# Side-chain replacements in a minibinder for the DinI-like protein of retron Ec67

The target is the DinI-like protein in retron Ec67, from Escherichia coli.

Target sequence: MRIEIMIDKEQKISQSTLDALESELYRNLRPLYPKTVIRIRKGSSNGVELTGLQLDEERKQVMKIMQKVWEDDSWLH

Starting binder sequence: SNLTPAERSQARLRVMRRQLALIQMIGQAFVEELGGPVRVLMPRDPDRYLREVPIPPAIEGRVRELVAQEKELMRQARGL

The two are predicted to dock like this:
Amino acid sequence: MRIEIMIDKEQKISQSTLDALESELYRNLRPLYPKTVIRIRKGSSNGVELTGLQLDEERKQVMKIMQKVWEDDSWLH
Amino acid sequence: SNLTPAERSQARLRVMRRQLALIQMIGQAFVEELGGPVRVLMPRDPDRYLREVPIPPAIEGRVRELVAQEKELMRQARGL
């Protein structure tokens, strides 16, 4: 499974924050998907891509986990 | 502005998290209707997304609402 996240560079998010986001995603996803690879890049727009899963049920499960990471601010404190 | 640098950084983070959540909710709608991989790229002008991306009729209302929320969030974040 591969997750690619693009963060618009005009949002002025620090690299340390993006590193923390990456670590939290790995912490939540690798217990279920051990071969997970995450790439977070700065670019000209915001984007999310999820590839490398064969079943829609798996895509839905992973998106639920990612949604909790976006909405839970415990890893940002 | 009355925000300290730390408060401004926290506000930017809050905006980023909400923008990612909205983008992923759009991706969720596409997976539910069409299946397949998730690929959502939100341009800085969100009206371009609505013009350029084919959206199935069954999810059009939901996707338009989420893009409208993205556009409003971008407007509110402009001063950060």
């Amino acid at each position: 499974m591969r997750i690619e996240i693009m963060i618009d560079k005009e949002q002025k998010i620090s690299q340390s924050t993006l590193d923390a986001l990456e670590s939290e995603l790995y912490r939540n996803l690798r217990p279920l998907y051990p071969k997970t690879v995450i790439r977070i890049r700065k670019g000209s727009s915001n984007g999310v891509e999820l590839t490398g899963l064969q079943l829609d049920e798996e895509r839905k499960q992973v998106m639920k986990i990612m949604q909790k990471v976006w909405e839970d601010d415990s890893w940002l404190h | 502005s009355n925000l300290t640098p730390a408060e401004r950084s926290q506000a930017r983070l809050r905006v980023m998290r909400r923008q990612l959540a909205l983008i992923q909710m759009i991706g969720q709608a596409f997976v539910e209707e069409l299946g397949g991989p998730v690929r959502v790229l939100m341009p800085r002008d969100p009206d371009r997304y609505l013009r350029e991306v084919p959206i199935p009729p069954a999810i059009e209302g939901r996707v338009r609402e989420l893009v409208a929320q993205e556009k409003e969030l971008m407007r509110q974040a402009r001063g950060l």

All structures and binding outcomes here are computed predictions, not measurements.

## Step 1: Arg12Glu/Gly35Arg

Carrying Arg12Glu/Gly35Arg, the binder is predicted to attach far less firmly than the starting design, our first reference. Glu12, in the binder's first helix, removes a positive charge beside target Lys12 but hardly reaches that residue. Arg35, in a loop, gains a salt bridge to target Asp56.

Both charge changes look sensible, so the contacts leave the loss largely unexplained, although binder Arg17 does lose its hydrogen bonds to the target backbone. Neither replacement is kept.

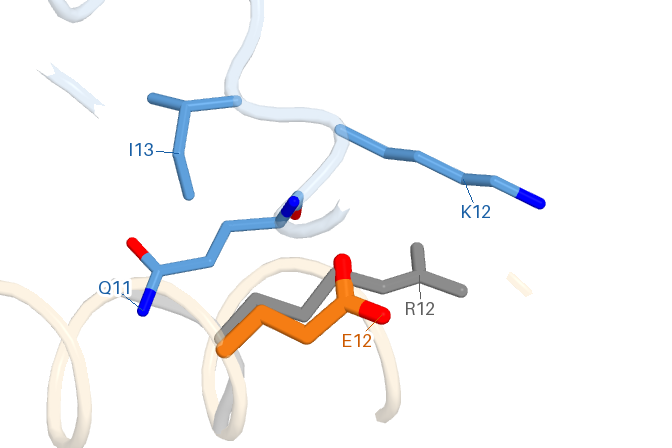
Arg12Glu beside target Gln11, Lys12 and Ile13, with the old side chain in gray, the new one in orange and target residues in blue. These views use one predicted model apiece and draw its polar contacts as dashes; the text goes by what most predictions agree on, which may be fewer bonds.

## Step 2: Ala21Arg/Leu41Val

Relative to the reference, Ala21Arg/Leu41Val slightly strengthens the predicted association. In the first helix, Ala21 rests against target Trp70, whereas the longer arginine forms a salt bridge with target Glu71. On the binder's strand, Val41 gives up most of leucine's contact with target Ser45. The new charge pair is a plausible source of the gain, but neither replacement is tested alone. This variant becomes the reference.

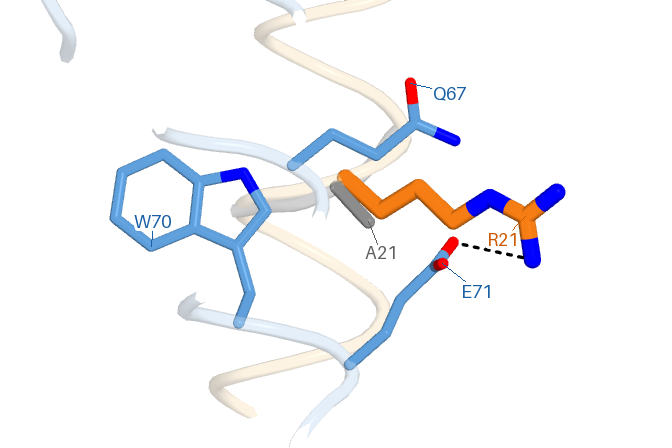
Ala21Arg with target Gln67, Trp70 and Glu71.

## Step 3: Gln19Met/Val31Ala

Gln19Met/Val31Ala has essentially no effect on modelled binding. Methionine cannot keep Gln19's hydrogen bonds to target Gln11 and Asn46, and alanine loses Val31's contacts with target Asp56 and Lys60. These first-helix interactions appear dispensable. The reference stays.

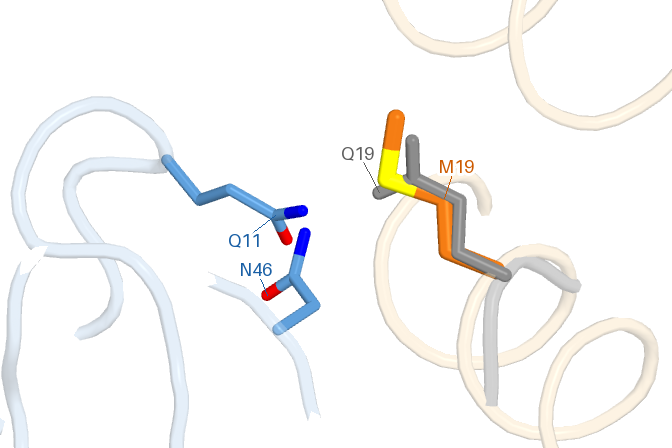
Gln19Met near target Gln11 and Asn46.

## Step 4: Met16Tyr/Val41Thr

For the Met16Tyr/Val41Thr variant, we'd expect weaker binding than the reference's. Tyr16 keeps methionine's contacts with target Ile7 and Ile13, reaches Gln11 and Asn46, and hydrogen-bonds to the backbone of target Met6, a residue Thr41 also touches. However, binder Leu20 loses target Ile7, and binder Gln19 loses its bond to Asn46. The rigid ring may be displacing its helix neighbors. The pair is dropped.

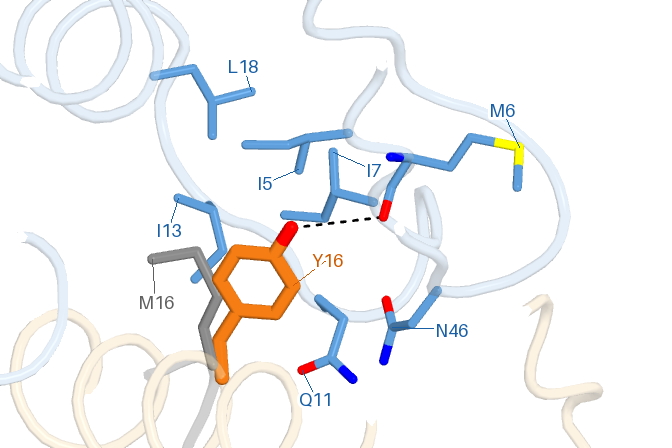
Met16Tyr among target Met6, Ile7, Gln11, Ile13 and Asn46.

## Step 5: Gln19Met

With Gln19Met alone, the binder is expected to attach about as firmly as the reference. The hydrogen bonds to target Gln11 and Asn46 again disappear. Such bonds often add little, since polar groups can bond to water instead, and that may be the case here. The reference is unchanged.

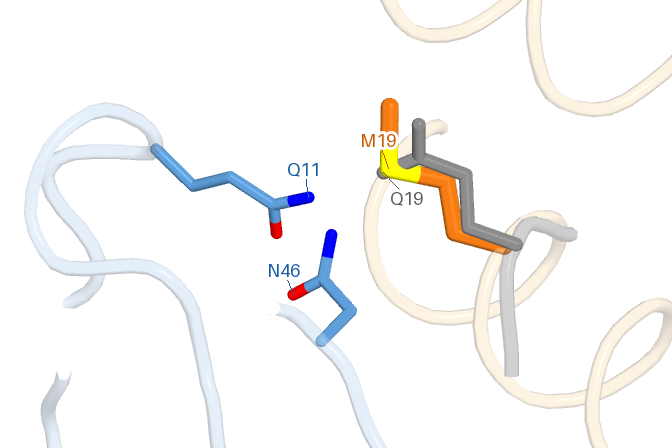
Gln19Met alongside target Gln11 and Asn46.

## Step 6: Pro37Trp

Compared with the reference, Pro37Trp weakens the computed association. Pro37, in the loop before the binder's strand, only grazes the target, while tryptophan lies against target Thr51, Gly52 and Leu53. The added surface may not repay the loss of proline's hold on the loop's shape. Binder Arg21 also loses its packing against target Glu71. Proline stays.

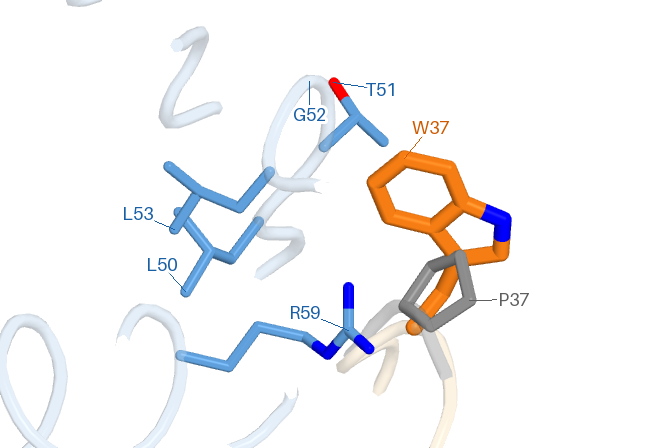
Pro37Trp beside target Thr51, Gly52 and Leu53.

## Step 7: Gly36Asp

Gly36Asp is unfavorable for predicted binding. The backbone of Gly36, in the same loop, hydrogen-bonds to target Asp56 and Arg59. Aspartate loses those bonds and only brushes Arg59, despite their opposite charges. Glycine allows backbone angles that other residues resist, and this loop may need them. The reference keeps it.

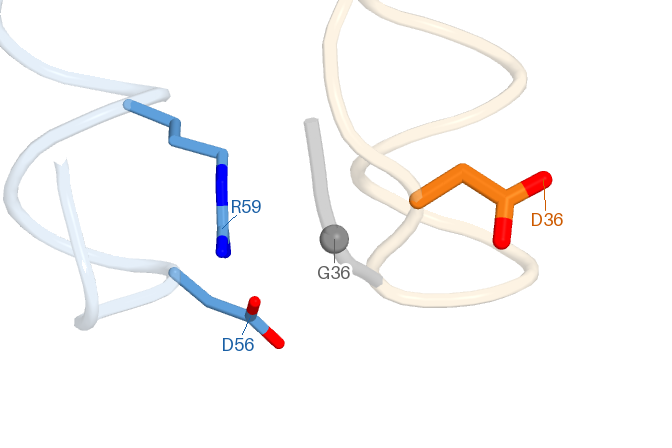
Gly36Asp with target Asp56 and Arg59.

## Step 8: Gly36Tyr

For Gly36Tyr, we'd expect binding to be far weaker than the reference's. The backbone bonds to target Asp56 and Arg59 vanish again, and tyrosine finds no lasting contact. Binder Gln24 also loses its bond to the backbone of target Met63. Since a neutral ring and an acid both hurt, loop geometry is a likelier cause than charge. Tyrosine is discarded.

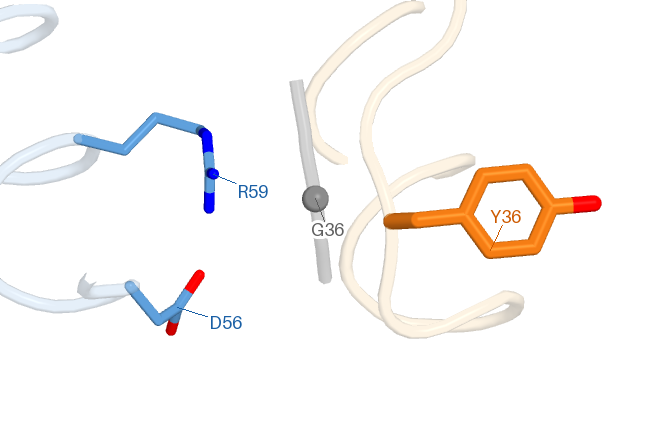
Gly36Tyr with target Asp56 and Arg59.

## Step 9: Val38Ile

Carrying Val38Ile, the binder is predicted to hold on with about equal firmness. Either residue pairs its strand backbone with target Leu50 and sets its side chain against target Leu50 and Met63. This hydrophobic patch seems to accept the extra carbon without rewarding it, and the reference stands.

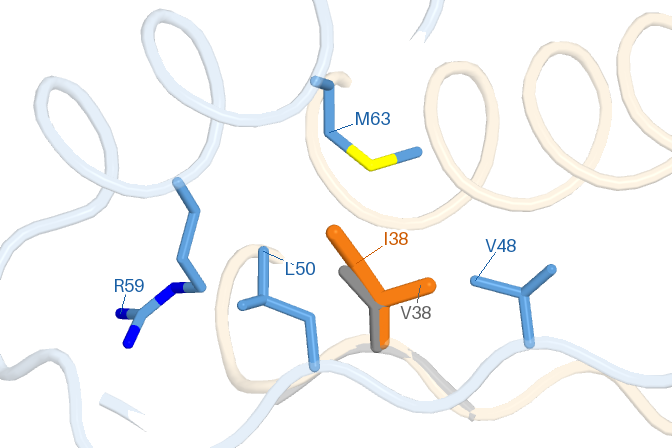
Val38Ile among target Val48, Leu50, Arg59 and Met63.

## Step 10: Val38Leu

Relative to the reference, Val38Leu strengthens the modelled association. Leucine keeps the same backbone pairing and the same target partners, Leu50 and Met63, so these contacts alone do not explain the gain. Shape may: valine and isoleucine branch right next to the backbone, while leucine branches one carbon farther out and could fit the patch better.

Binder Arg39 gains a salt bridge to target Glu49, but it does so with isoleucine too. Leu38 joins the reference.

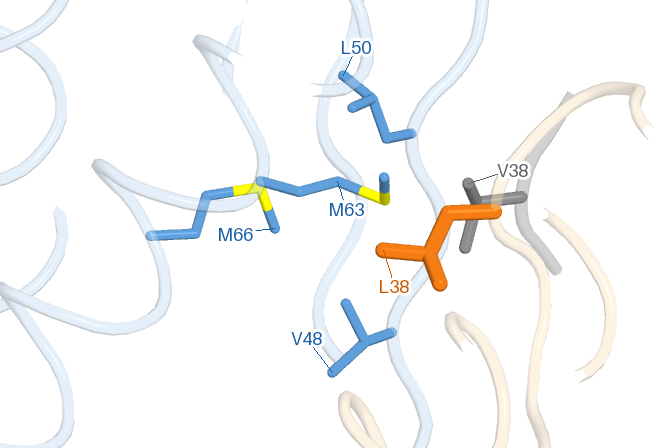
Val38Leu among target Val48, Leu50, Met63 and Met66.

## Step 11: Arg12Leu/Pro43Gln

The predicted effect of Arg12Leu/Pro43Gln on binding is unfavorable. Leu12 loses arginine's contact with target Lys12, while loop position 43 only skims target Ser45 before and after. As in step 1, a variant that removes the apparent charge clash fares worse. Arginine's packing may be useful, or proline may brace its loop, but the pair cannot separate these ideas. Both are left as they were.

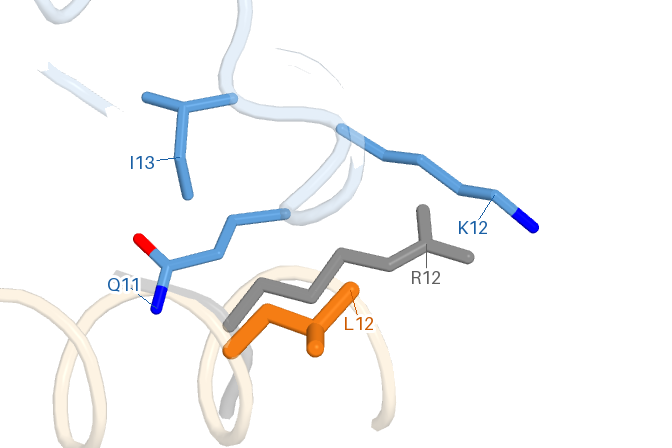
Arg12Leu near target Gln11, Lys12 and Ile13.

## Step 12: Gln24Trp/Met42Gln

We'd expect the Gln24Trp/Met42Gln variant to bind far more weakly than the reference. Gln24, in the first helix, hydrogen-bonds to target Trp70 and the backbone of target Met63. Tryptophan trades those bonds for contact with target Val48, Leu50, Met63, Met66 and Trp70, and may be too bulky, since binder Arg21 loses contacts nearby. On the strand, Gln42 keeps the backbone pairing with target Asn46, though its side chain could also carry a cost. Neither is retained.

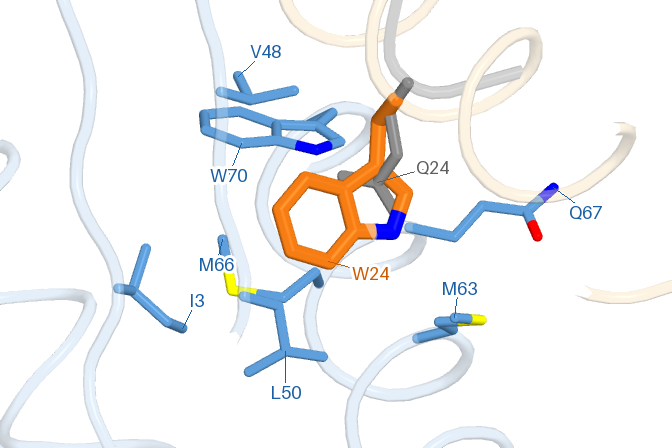
Gln24Trp among target Val48, Leu50, Met63, Met66 and Trp70.

## Step 13: Ile23Asn/Arg39Tyr

With Ile23Asn/Arg39Tyr, the binder is expected to attach about as firmly as the reference. Asn23 loosens the first helix's contact with target Asn46, Gly47 and Val48. Tyr39 still lies against target Glu49 but cannot form arginine's salt bridge. Neither lost interaction seems essential, and the reference holds.

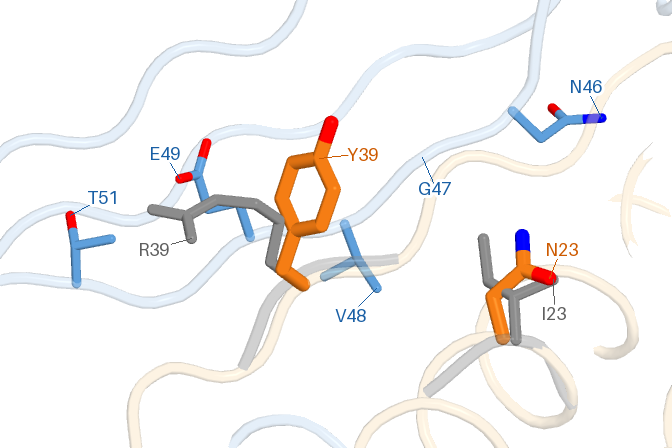
Ile23Asn/Arg39Tyr along target Asn46, Gly47, Val48 and Glu49.

## Step 14: Arg21Lys/Glu52Gln

Against the reference, Arg21Lys/Glu52Gln leaves the predicted association about the same. Lys21 keeps arginine's backbone bond to target Gln67 and its contacts with target Trp70 and Glu71, forming a salt bridge with the latter. Position 52, in the binder's second helix, has no consistent target contact either way. The pair is not carried forward.

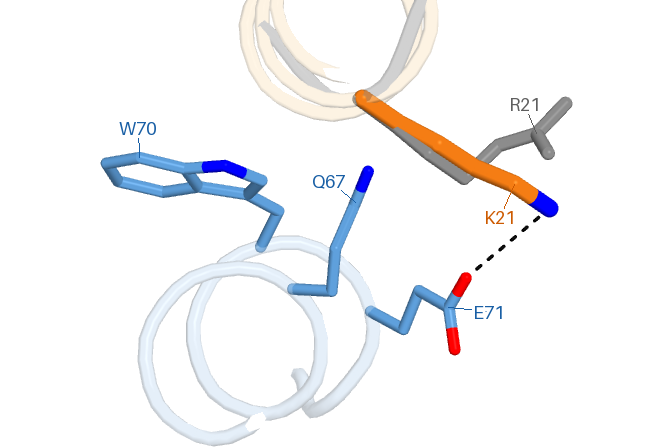
Arg21Lys with target Gln67, Trp70 and Glu71.

## Step 15: Arg21Lys

Arg21Lys alone has no appreciable effect on computed binding. Lysine makes the same contacts as in step 14, suggesting that either positive side chain suits target Glu71 and that Glu52Gln masks nothing. Arginine remains in the reference.

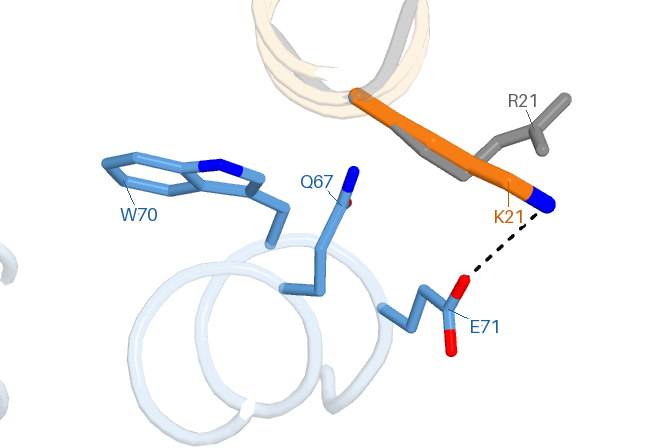
Arg21Lys beside target Gln67, Trp70 and Glu71.

## Step 16: Ile23Leu/Arg44Ile

For Ile23Leu/Arg44Ile, we'd expect binding on par with the reference's. Leu23 covers the same target stretch as isoleucine, Asn46 to Val48. In the loop after the binder's strand, Ile44 still touches target Ser44 but loses arginine's hydrogen bond there and its salt bridges to target Asp8 and Glu10. Those links may be worth little, or leucine may compensate. The reference stays.

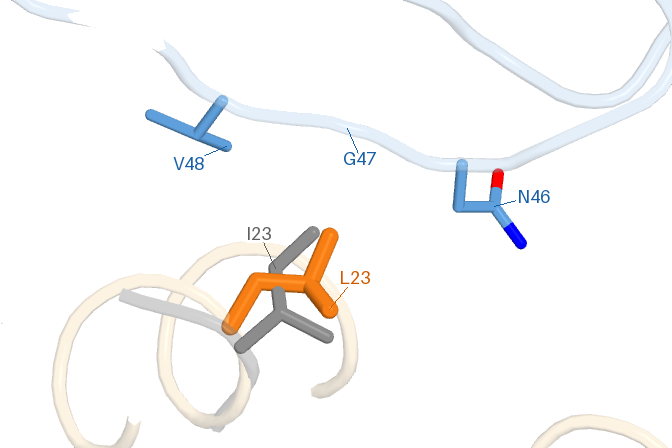
Ile23Leu against target Asn46, Gly47 and Val48.

## Step 17: Gln24Gly/Gly36Lys

Carrying Gln24Gly/Gly36Lys, the binder is predicted to attach less firmly. Gly24 has no side chain to bond with target Met63 or Trp70, and glycine tends to destabilize helices. Lys36 loses the loop's backbone bond to target Arg59. Either could account for the decline, and neither is kept.

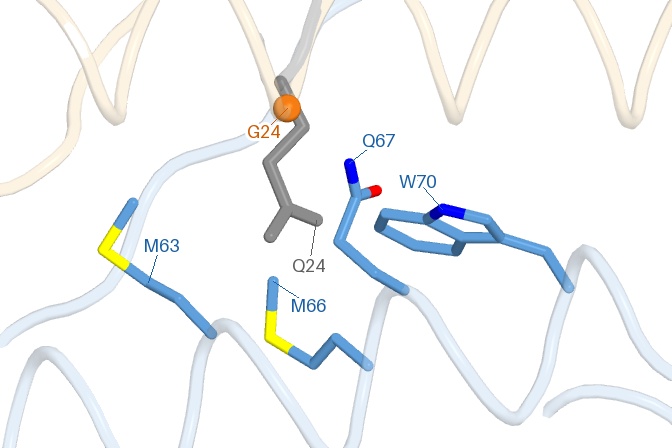
Gln24Gly near target Met63, Met66, Gln67 and Trp70.

## Step 18: Leu13Ala/Arg17Leu

Relative to the reference, Leu13Ala/Arg17Leu slightly strengthens the predicted association. In the first helix, Ala13 keeps contact with target Leu76 but lets go of target Thr17. Binder Leu17 loses arginine's bond to the backbone of target Trp70, still touches Trp70, Asp73 and Leu76, and adds target Trp75. Meanwhile, binder Arg14 forms a salt bridge with Asp73.

Leucine plausibly suits this largely hydrophobic patch, though the credit cannot be divided between the replacements. Both enter the reference.

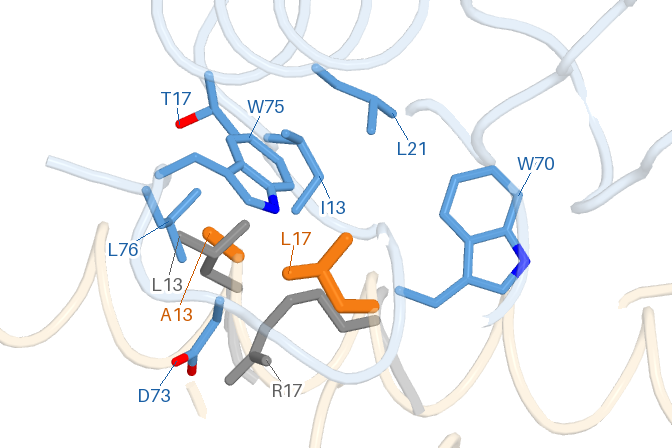
Leu13Ala/Arg17Leu with target Thr17, Trp70, Asp73, Trp75 and Leu76.

## Step 19: Arg21Thr/Arg39Tyr

Arg21Thr/Arg39Tyr is roughly neutral for modelled binding. Thr21 still touches target Glu71 and gains a backbone bond to target Gln67, while Tyr39 stays against target Glu49. The salt bridges to both glutamates disappear, which cautions against crediting step 2 to charge alone. The reference is unchanged.

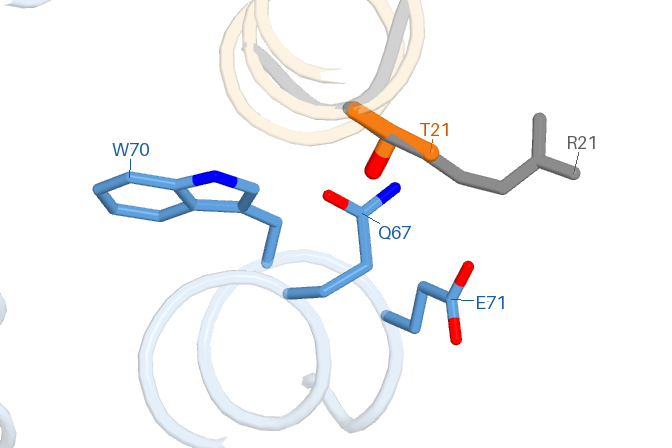
Arg21Thr with target Gln67, Trp70 and Glu71.

## The final design: Leu13Ala/Arg17Leu/Ala21Arg/Val38Leu/Leu41Val

The best design overall is the reference from step 18, which is predicted to bind far better than the start and has a confidently modelled interface.

Final sequence: SNLTPAERSQARARVMLRQLRLIQMIGQAFVEELGGPLRVVMPRDPDRYLREVPIPPAIEGRVRELVAQEKELMRQARGL

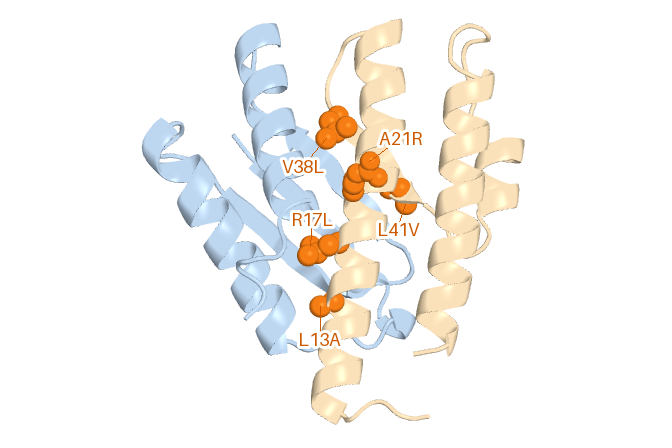
The final complex, with the target in pale blue, the binder in pale orange and side chains that differ from the start as orange spheres.

## What this target wants from a binder

The predictions favor a binder that offers both a strand and a helix. The backbones of binder residues 38, 40 and 42 pair with target Leu50, Val48 and Asn46. At position 38, leucine is preferred to valine or isoleucine, the only gain traced to a single replacement.

Along the helix, the favored design sets hydrophobic Met16, Leu17 and Leu20 against target Ile7, Ile13, Trp70, Trp75 and Leu76, with a small alanine at binder position 13. Binder Gln24 supplies hydrogen bonds to target Met63 and Trp70. Binder position 21 accepts arginine or lysine, and threonine in the pairing tried. Variants at binder positions 19, 23, 31, 39 and 44 suggest room for change, even at the cost of a salt bridge.

The predictions argue against replacing binder Gly36 or putting tryptophan in place of Pro37. Less certainly, because these changes come in pairs, they disfavor replacing binder Arg12 or Gln24 and placing tyrosine at 16. Overall, they favor well-fitted aliphatic side chains and an undisturbed loop before the strand over added aromatic bulk.